# Nanobody variants against mouse cystatin-D

The target is cystatin-D from Mus musculus, a member of the cystatin family of cysteine protease inhibitors.

Target sequence: KQVVLGGVEPADPKDKEVQKVVKFAVRTYNDMDNDLYLSKPIRLMSASQQVVAGKNYYLKIELGRTTCTKTESNLVDCPFNEQPDQQKRVICNFQINVAPWLNKMSMTNFNCYNF

The binder is a nanobody (VHH) of 126 residues, starting from this sequence: EVQLVESGGGVVQPGGSLRLSCAASGFTSDYSGSYWYRQAAGIERELIASINRGGSTSYVDSVKGRFTISRDNSENTMYLQMNSLRAEDTGLYYCARRVIPMENGAIPGKGATDYWGQGTLVTVSS

The site on the target includes a helical face (Phe24, Arg27, Thr28 and Asn30 to Met32), the loop after it (Asp33 to Tyr37) and a strand (Met105 to Thr108), with Lys70, Thr71 and Gln86 in other loops. Numbering is sequential along each chain and follows no antibody scheme.

All structures and binding changes here are computed, not measured. The starting design, which has no reliably predicted placement on the target, is the first lead.

## 1. S58A/R98K/D114T

This variant replaces binder Ser58 in CDR2 and Arg98 and Asp114 in CDR3, none of which has an assignable contact. The predicted outcome for engagement of the target is no change. The nanobody still lacks a settled position, and the starting design remains the current lead.

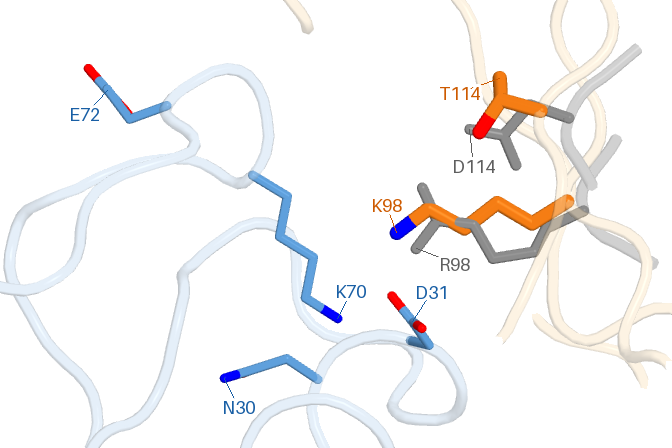
R98K and D114T near target Asn30, Asp31, Lys70 and Glu72, with old side chains in gray, new ones in orange and target residues in blue. In every panel, a dashed line is a polar contact in that particular model; the discussion ignores those that don't recur across predictions.

## 2. S50M/I51H/R98S

Binder Ser50 and Ile51 in CDR2 become methionine and histidine, and Arg98 in CDR3 shrinks to serine. The old residues have no defined partners. Computed for S50M/I51H/R98S: binding as poor as before. No dependable interface emerges to interpret, and the replacements are dropped.

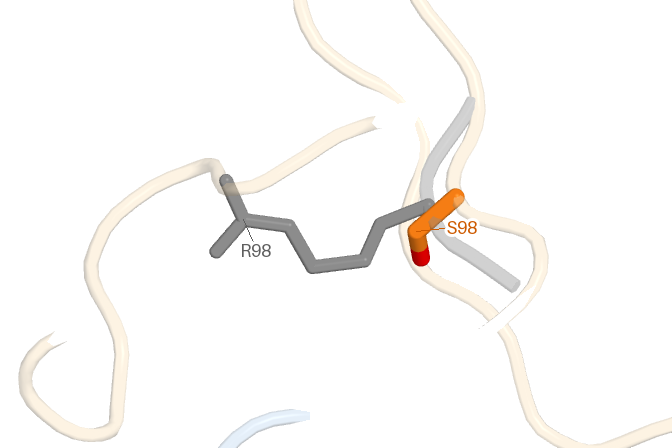
R98S, with the old binder laid onto the new pose and no target residue near enough to draw.

## 3. S58F/P108Y/D114K

Aromatic rings replace binder Ser58 in CDR2 and Pro108 in CDR3, while Asp114 in CDR3 has its charge reversed. Again there are no established contacts to lose. As a variant of the current lead, S58F/P108Y/D114K is predicted to be an equally ineffective binder. Its placement stays uncertain, and it is set aside.

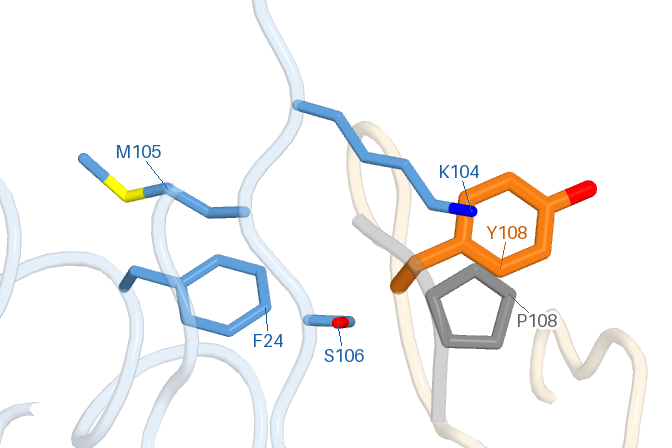
P108Y with target Phe24, Lys104, Met105 and Ser106.

## 4. G109D

Binder Gly109 in CDR3, which has no defined contact, becomes aspartate. If G109D is made, the binder is expected to bind the target far better.

The nanobody now takes up a well-defined position. Asp109 rests against target Phe24 and Met105, forms a salt bridge with target Arg27, and hydrogen-bonds backbone to backbone with Met105. Glycine is very flexible and offers little surface, so a side chain here probably both steadies CDR3 along the target strand and covers a hydrophobic patch. This variant becomes the current lead.

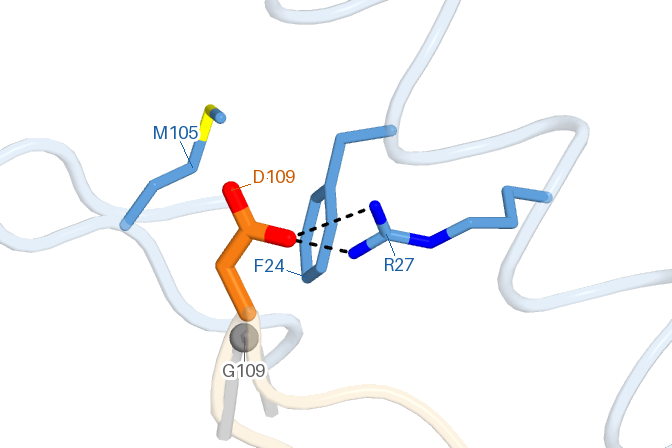
G109D with target Phe24, Arg27 and Met105.

## 5. A106T

Binder Ala106 in CDR3, which lies against target Thr108, becomes threonine. Relative to the current lead, predicted binding persists essentially unchanged.

Thr106 meets the same residue, suggesting that the extra bulk fits but adds little. Elsewhere, among other shifts, binder Arg98 gains a salt bridge with target Asp31 and binder Tyr37 loses contact with target Thr71. Ala106 is retained.

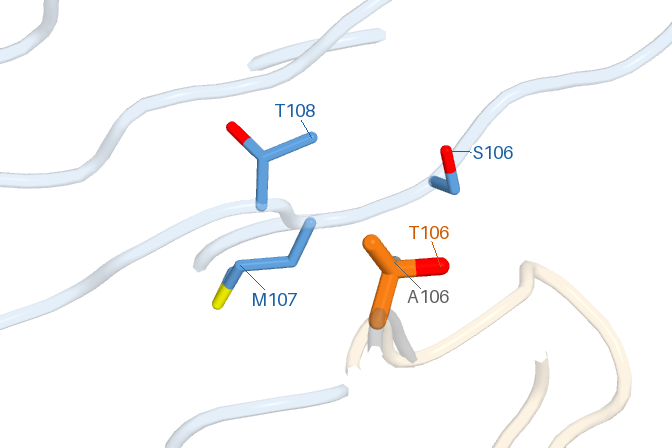
A106T beside target Ser106, Met107 and Thr108.

## 6. S50V

Valine replaces binder Ser50 in CDR2, which hydrogen-bonds to the backbone and side chain of target Asn34. In the model, S50V appears highly detrimental to binding.

The nanobody can no longer be placed with confidence. Valine has no hydroxyl and is branched, so it probably crowds Asn34 while leaving its polar groups unsatisfied. The current lead keeps Ser50.

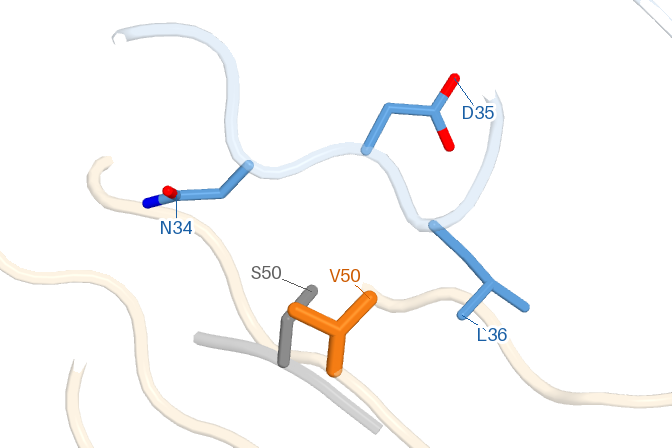
S50V with target Asn34, Asp35 and Leu36.

## 7. S56A/Y59W/D109P

In the binder's CDR2, Ser56 hydrogen-bonds through its backbone to target Asn34, and Tyr59 grazes target Leu36. In CDR3, Asp109 engages target Phe24, Arg27 and Met105. The predicted outcome of S56A/Y59W/D109P for engagement of the target is a large loss.

No credible interface remains. Proline lacks a backbone amide hydrogen and could disrupt the pairing with Met105, although the other replacements may contribute too. None is carried forward.

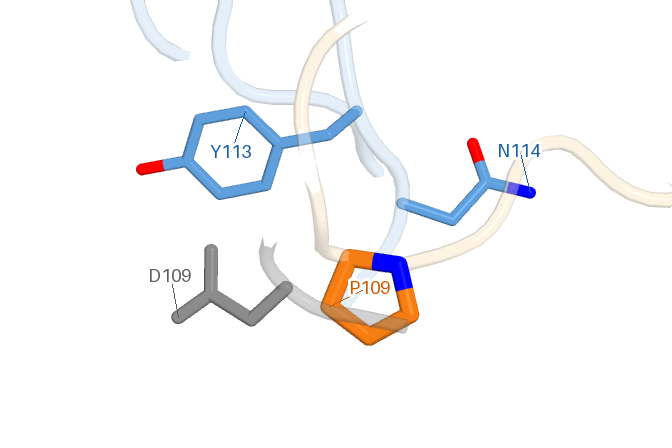
D109P with target Tyr113 and Asn114, the old binder superposed on the new pose.

## 8. A112P

Binder Ala112 in CDR3, which touches target Asp31, becomes proline. Computed for A112P: practically unaltered binding to the target.

Pro112 still touches Asp31, so the loop seems to tolerate a rigid residue here. Contacts elsewhere rearrange: binder Ser50, for example, trades its hydrogen bond to the side chain of target Asn34 for packing, and binder Asp61 loses its bond to target Gln86. The current lead stands.

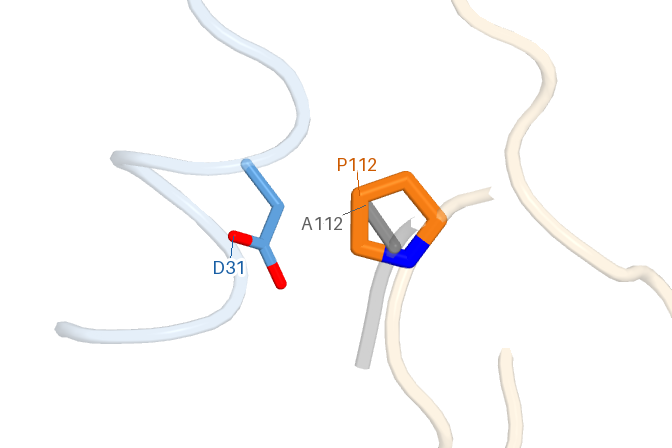
A112P next to target Asp31.

## 9. S58N

Asparagine replaces binder Ser58 in CDR2, a hydrogen-bond partner of target Asp35. As a variant of the current lead, S58N is predicted to be a far weaker binder.

The complex loses its defined arrangement. Asparagine can also form hydrogen bonds, so its larger size or different shape beside the target loop is the likelier difficulty. The replacement is discarded.

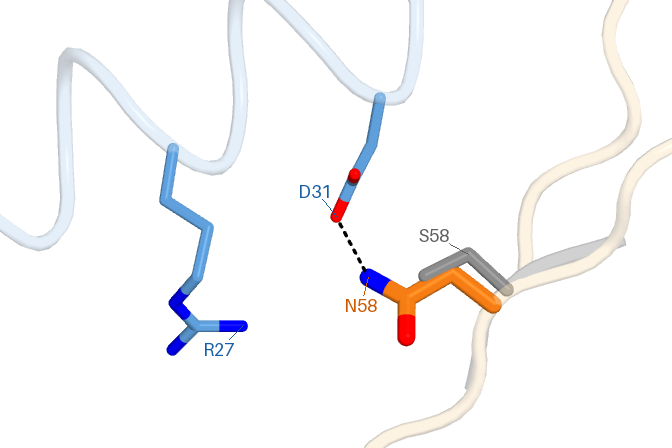
S58N with target Arg27 and Asp31, the old binder laid onto the new pose.

## 10. I107T

Binder Ile107 in CDR3 becomes threonine. The isoleucine sits against Thr28 and Met32 of the target helix, while its backbone pairs with that of target Met107. If I107T is made, the binder is expected to bind far worse.

No trustworthy placement is found. The smaller, more polar threonine probably cannot supply the hydrophobic packing that holds CDR3 between helix and strand. Ile107 stays.

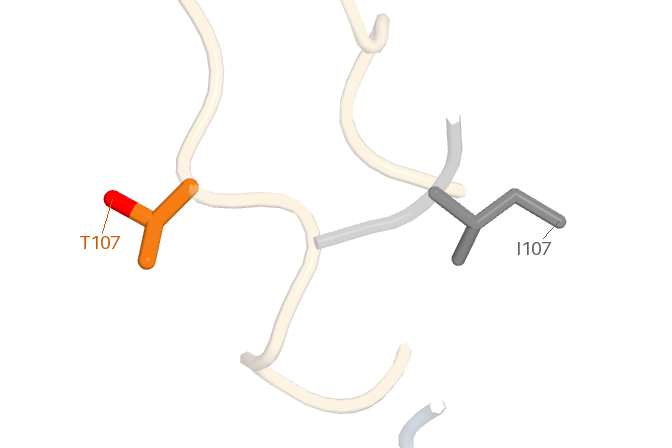
I107T, with the old binder superposed on the new pose and no target residue within drawing range.

## 11. D109Y

Tyrosine replaces binder Asp109 in CDR3, which contacts target Phe24 and Met105 and pairs its charge with target Arg27. Relative to the current lead, predicted binding improves.

Tyr109 keeps the packing and the backbone bond with Met105. The salt bridge is gone, and the binder's backbone at this position hydrogen-bonds to Arg27. A negative charge is therefore dispensable, and the aromatic ring may cover Phe24 and Met105 more fully. This variant becomes the current lead.

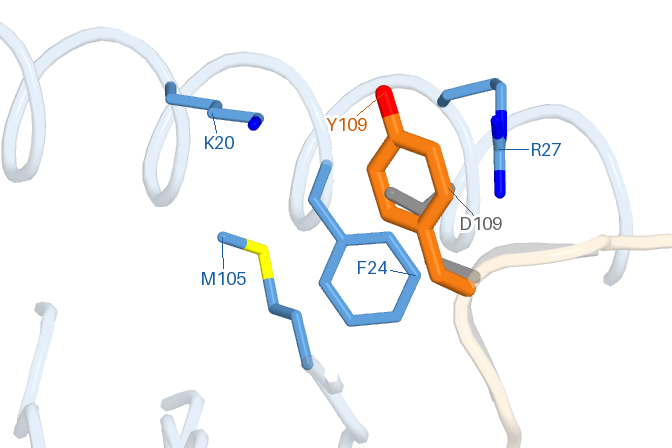
D109Y with target Lys20, Phe24, Arg27 and Met105.

## 12. S58A/R98K/Y109D

In the current lead, Ser58 in CDR2 lies against target Leu36. In CDR3, Arg98 meets target Asp31, and Tyr109 covers target Phe24 and Met105. In the model, S58A/R98K/Y109D appears severely detrimental to binding.

The nanobody no longer settles on the site. Returning to aspartate plausibly costs something, but Asp109 supports a defined complex in variant 4, so the collapse seems to arise from the combination. The Tyr109 design remains the current lead.

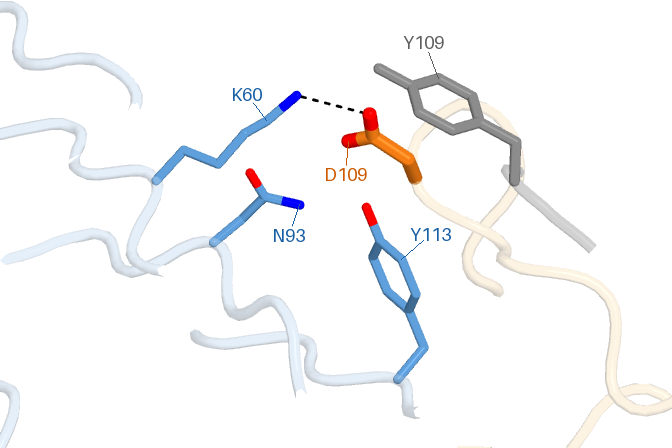
Y109D with target Lys60, Asn93 and Tyr113, the old binder laid onto the new pose.

## 13. K110V

Binder Lys110 in CDR3, which only brushes target Arg27, becomes valine. The predicted outcome for engagement of the target is no appreciable change. Val110 is just as marginal a contact, suggesting that this side chain contributes little to the interface. Lys110 is kept.

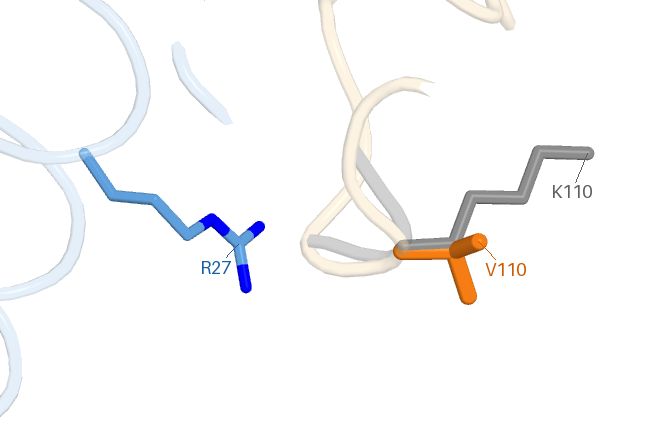
K110V near target Arg27.

## 14. R98K

Binder Arg98 in CDR3, resting on target Asp31, becomes lysine with no accompanying replacement. Computed for R98K: about the same binding to the target.

Lys98 preserves the positive charge and the contact with Asp31, which may explain the tolerance. Binder Leu47 gains contact with target Thr71, while binder Ile100 parts from target Met32 and binder Asn52 loses a backbone hydrogen bond to target Asn34. The current lead keeps arginine.

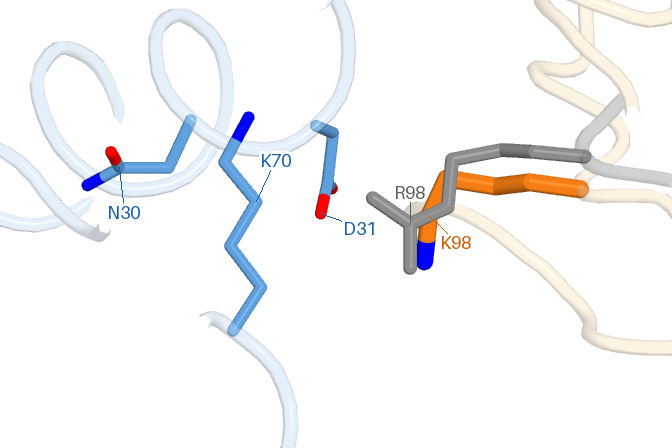
R98K with target Asn30, Asp31 and Lys70.

## 15. S58A

Binder Ser58 in CDR2, in contact with target Leu36, loses its hydroxyl. As a variant of the current lead, S58A is predicted to be about as effective a binder.

Ala58 also lies against Leu36, and binder Leu47 picks up target Thr71. Set beside S58N, this suggests that small size matters more here than hydrogen bonding. S58A and R98K are thus each tolerated alongside Tyr109, although together with Asp109 they fare badly in variant 12. The current lead is unchanged.

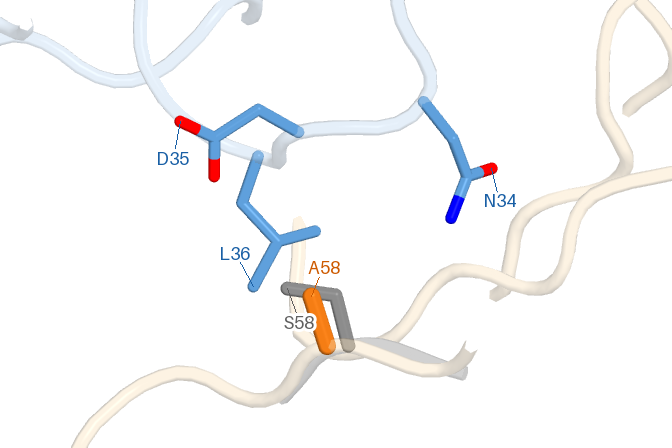
S58A with target Asn34, Asp35 and Leu36.

## 16. G33V/S58A/Y109D

Binder Gly33 in CDR1 has no consistent partner, Ser58 in CDR2 touches target Leu36, and Tyr109 in CDR3 engages target Phe24, Arg27 and Met105. If G33V/S58A/Y109D is made, the binder is expected to bind the target better.

Val33 now presses against target Asn34, Ala58 keeps Leu36, and Asp109 restores the Arg27 salt bridge while retaining Phe24 and Met105. Binder Tyr31 gains packing against target Met32 and a hydrogen bond to its backbone. Binder Ser50 adds packing against Asn34, though binder Asn52 loses its backbone bond to that residue.

Valine may fill a gap and help seat CDR1. However, G33V is not tested alone, and this design differs from variant 12 at both positions 33 and 98, so the gain belongs to the combination. All three replacements enter the current lead.

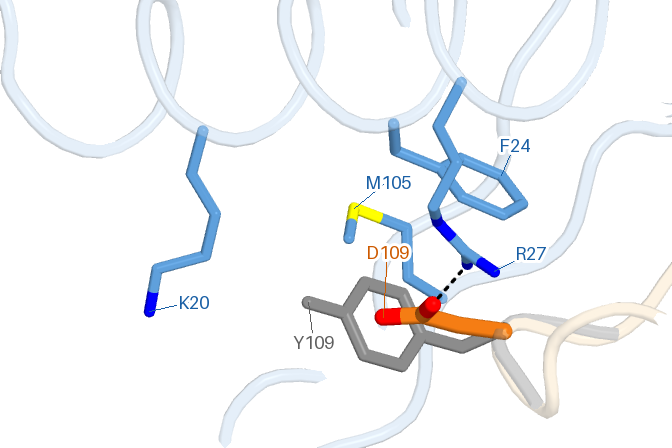
Y109D with target Lys20, Phe24, Arg27 and Met105.

## 17. S50Y/I51Q/A58Y

These replacements all fall in the binder's CDR2, where Ser50 hydrogen-bonds to and lies against target Asn34, Ile51 scarcely reaches it, and Ala58 meets target Leu36. Relative to the current lead, predicted binding deteriorates sharply.

No convincing complex results. Tyrosines probably crowd the target loop, in keeping with S50V and S58N, but the separate effects cannot be resolved. The variant is dropped.

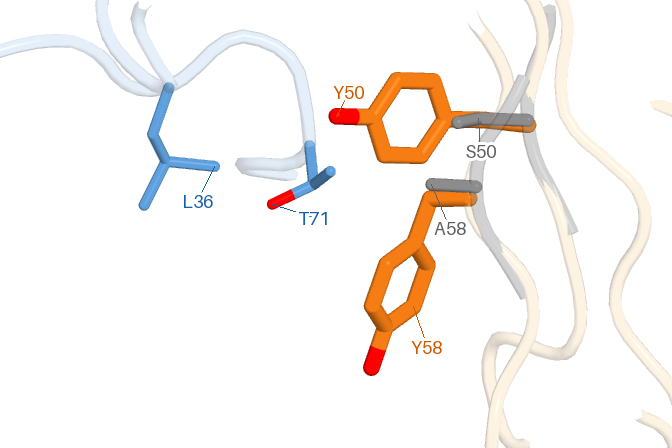
S50Y and A58Y with target Leu36 and Thr71, the old binder superposed on the new pose.

## The resulting design

The best design overall is variant 16, which differs from the start by G33V/S58A/G109D. It has a confidently modelled interface and far better predicted binding than the starting nanobody.

Final sequence: EVQLVESGGGVVQPGGSLRLSCAASGFTSDYSVSYWYRQAAGIERELIASINRGGSTAYVDSVKGRFTISRDNSENTMYLQMNSLRAEDTGLYYCARRVIPMENGAIPDKGATDYWGQGTLVTVSS

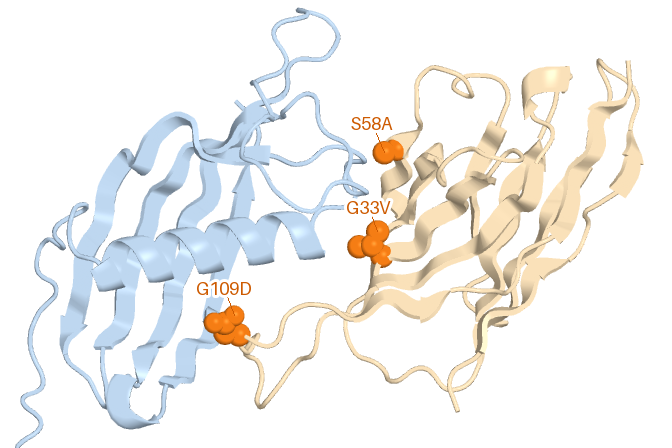
The whole final complex, with the target in pale blue, the binder in pale orange and the side chains that differ from the start as orange spheres.

## What cystatin-D wants from a binder

The predictions favor a CDR3 that runs along the target strand, with binder positions 107 and 109 pairing backbone to backbone with target Met107 and Met105. Position 107 suits a hydrophobic side chain such as isoleucine against target Thr28 and Met32. Position 109 needs a side chain that reaches target Phe24 and Met105: aspartate serves and adds a salt bridge to Arg27, while tyrosine does better in the direct comparison.

Against the target loop from Asn34 to Leu36, the predictions favor small CDR2 residues, with serine at 50 and serine or alanine at 58. In the best design, binder Val33 and Asn52 also meet Asn34, Tyr31 and Ile100 cover target Met32, and Arg98 pairs with target Asp31. Framework residues Tyr37, Leu47 and Asp61 reach target Thr71, Leu36 and Gln86, respectively, although their importance is untested. Binder positions 106, 110 and 112 accept the replacements tried, without predicted gain.

The choices to avoid are valine at 50, asparagine at 58, threonine at 107 and glycine at 109. Proline at 109 and aromatic rings at 50 and 58 are also suspect, though they occur only in combinations. Replacements that look neutral on one lead need checking again when they are combined or moved to another.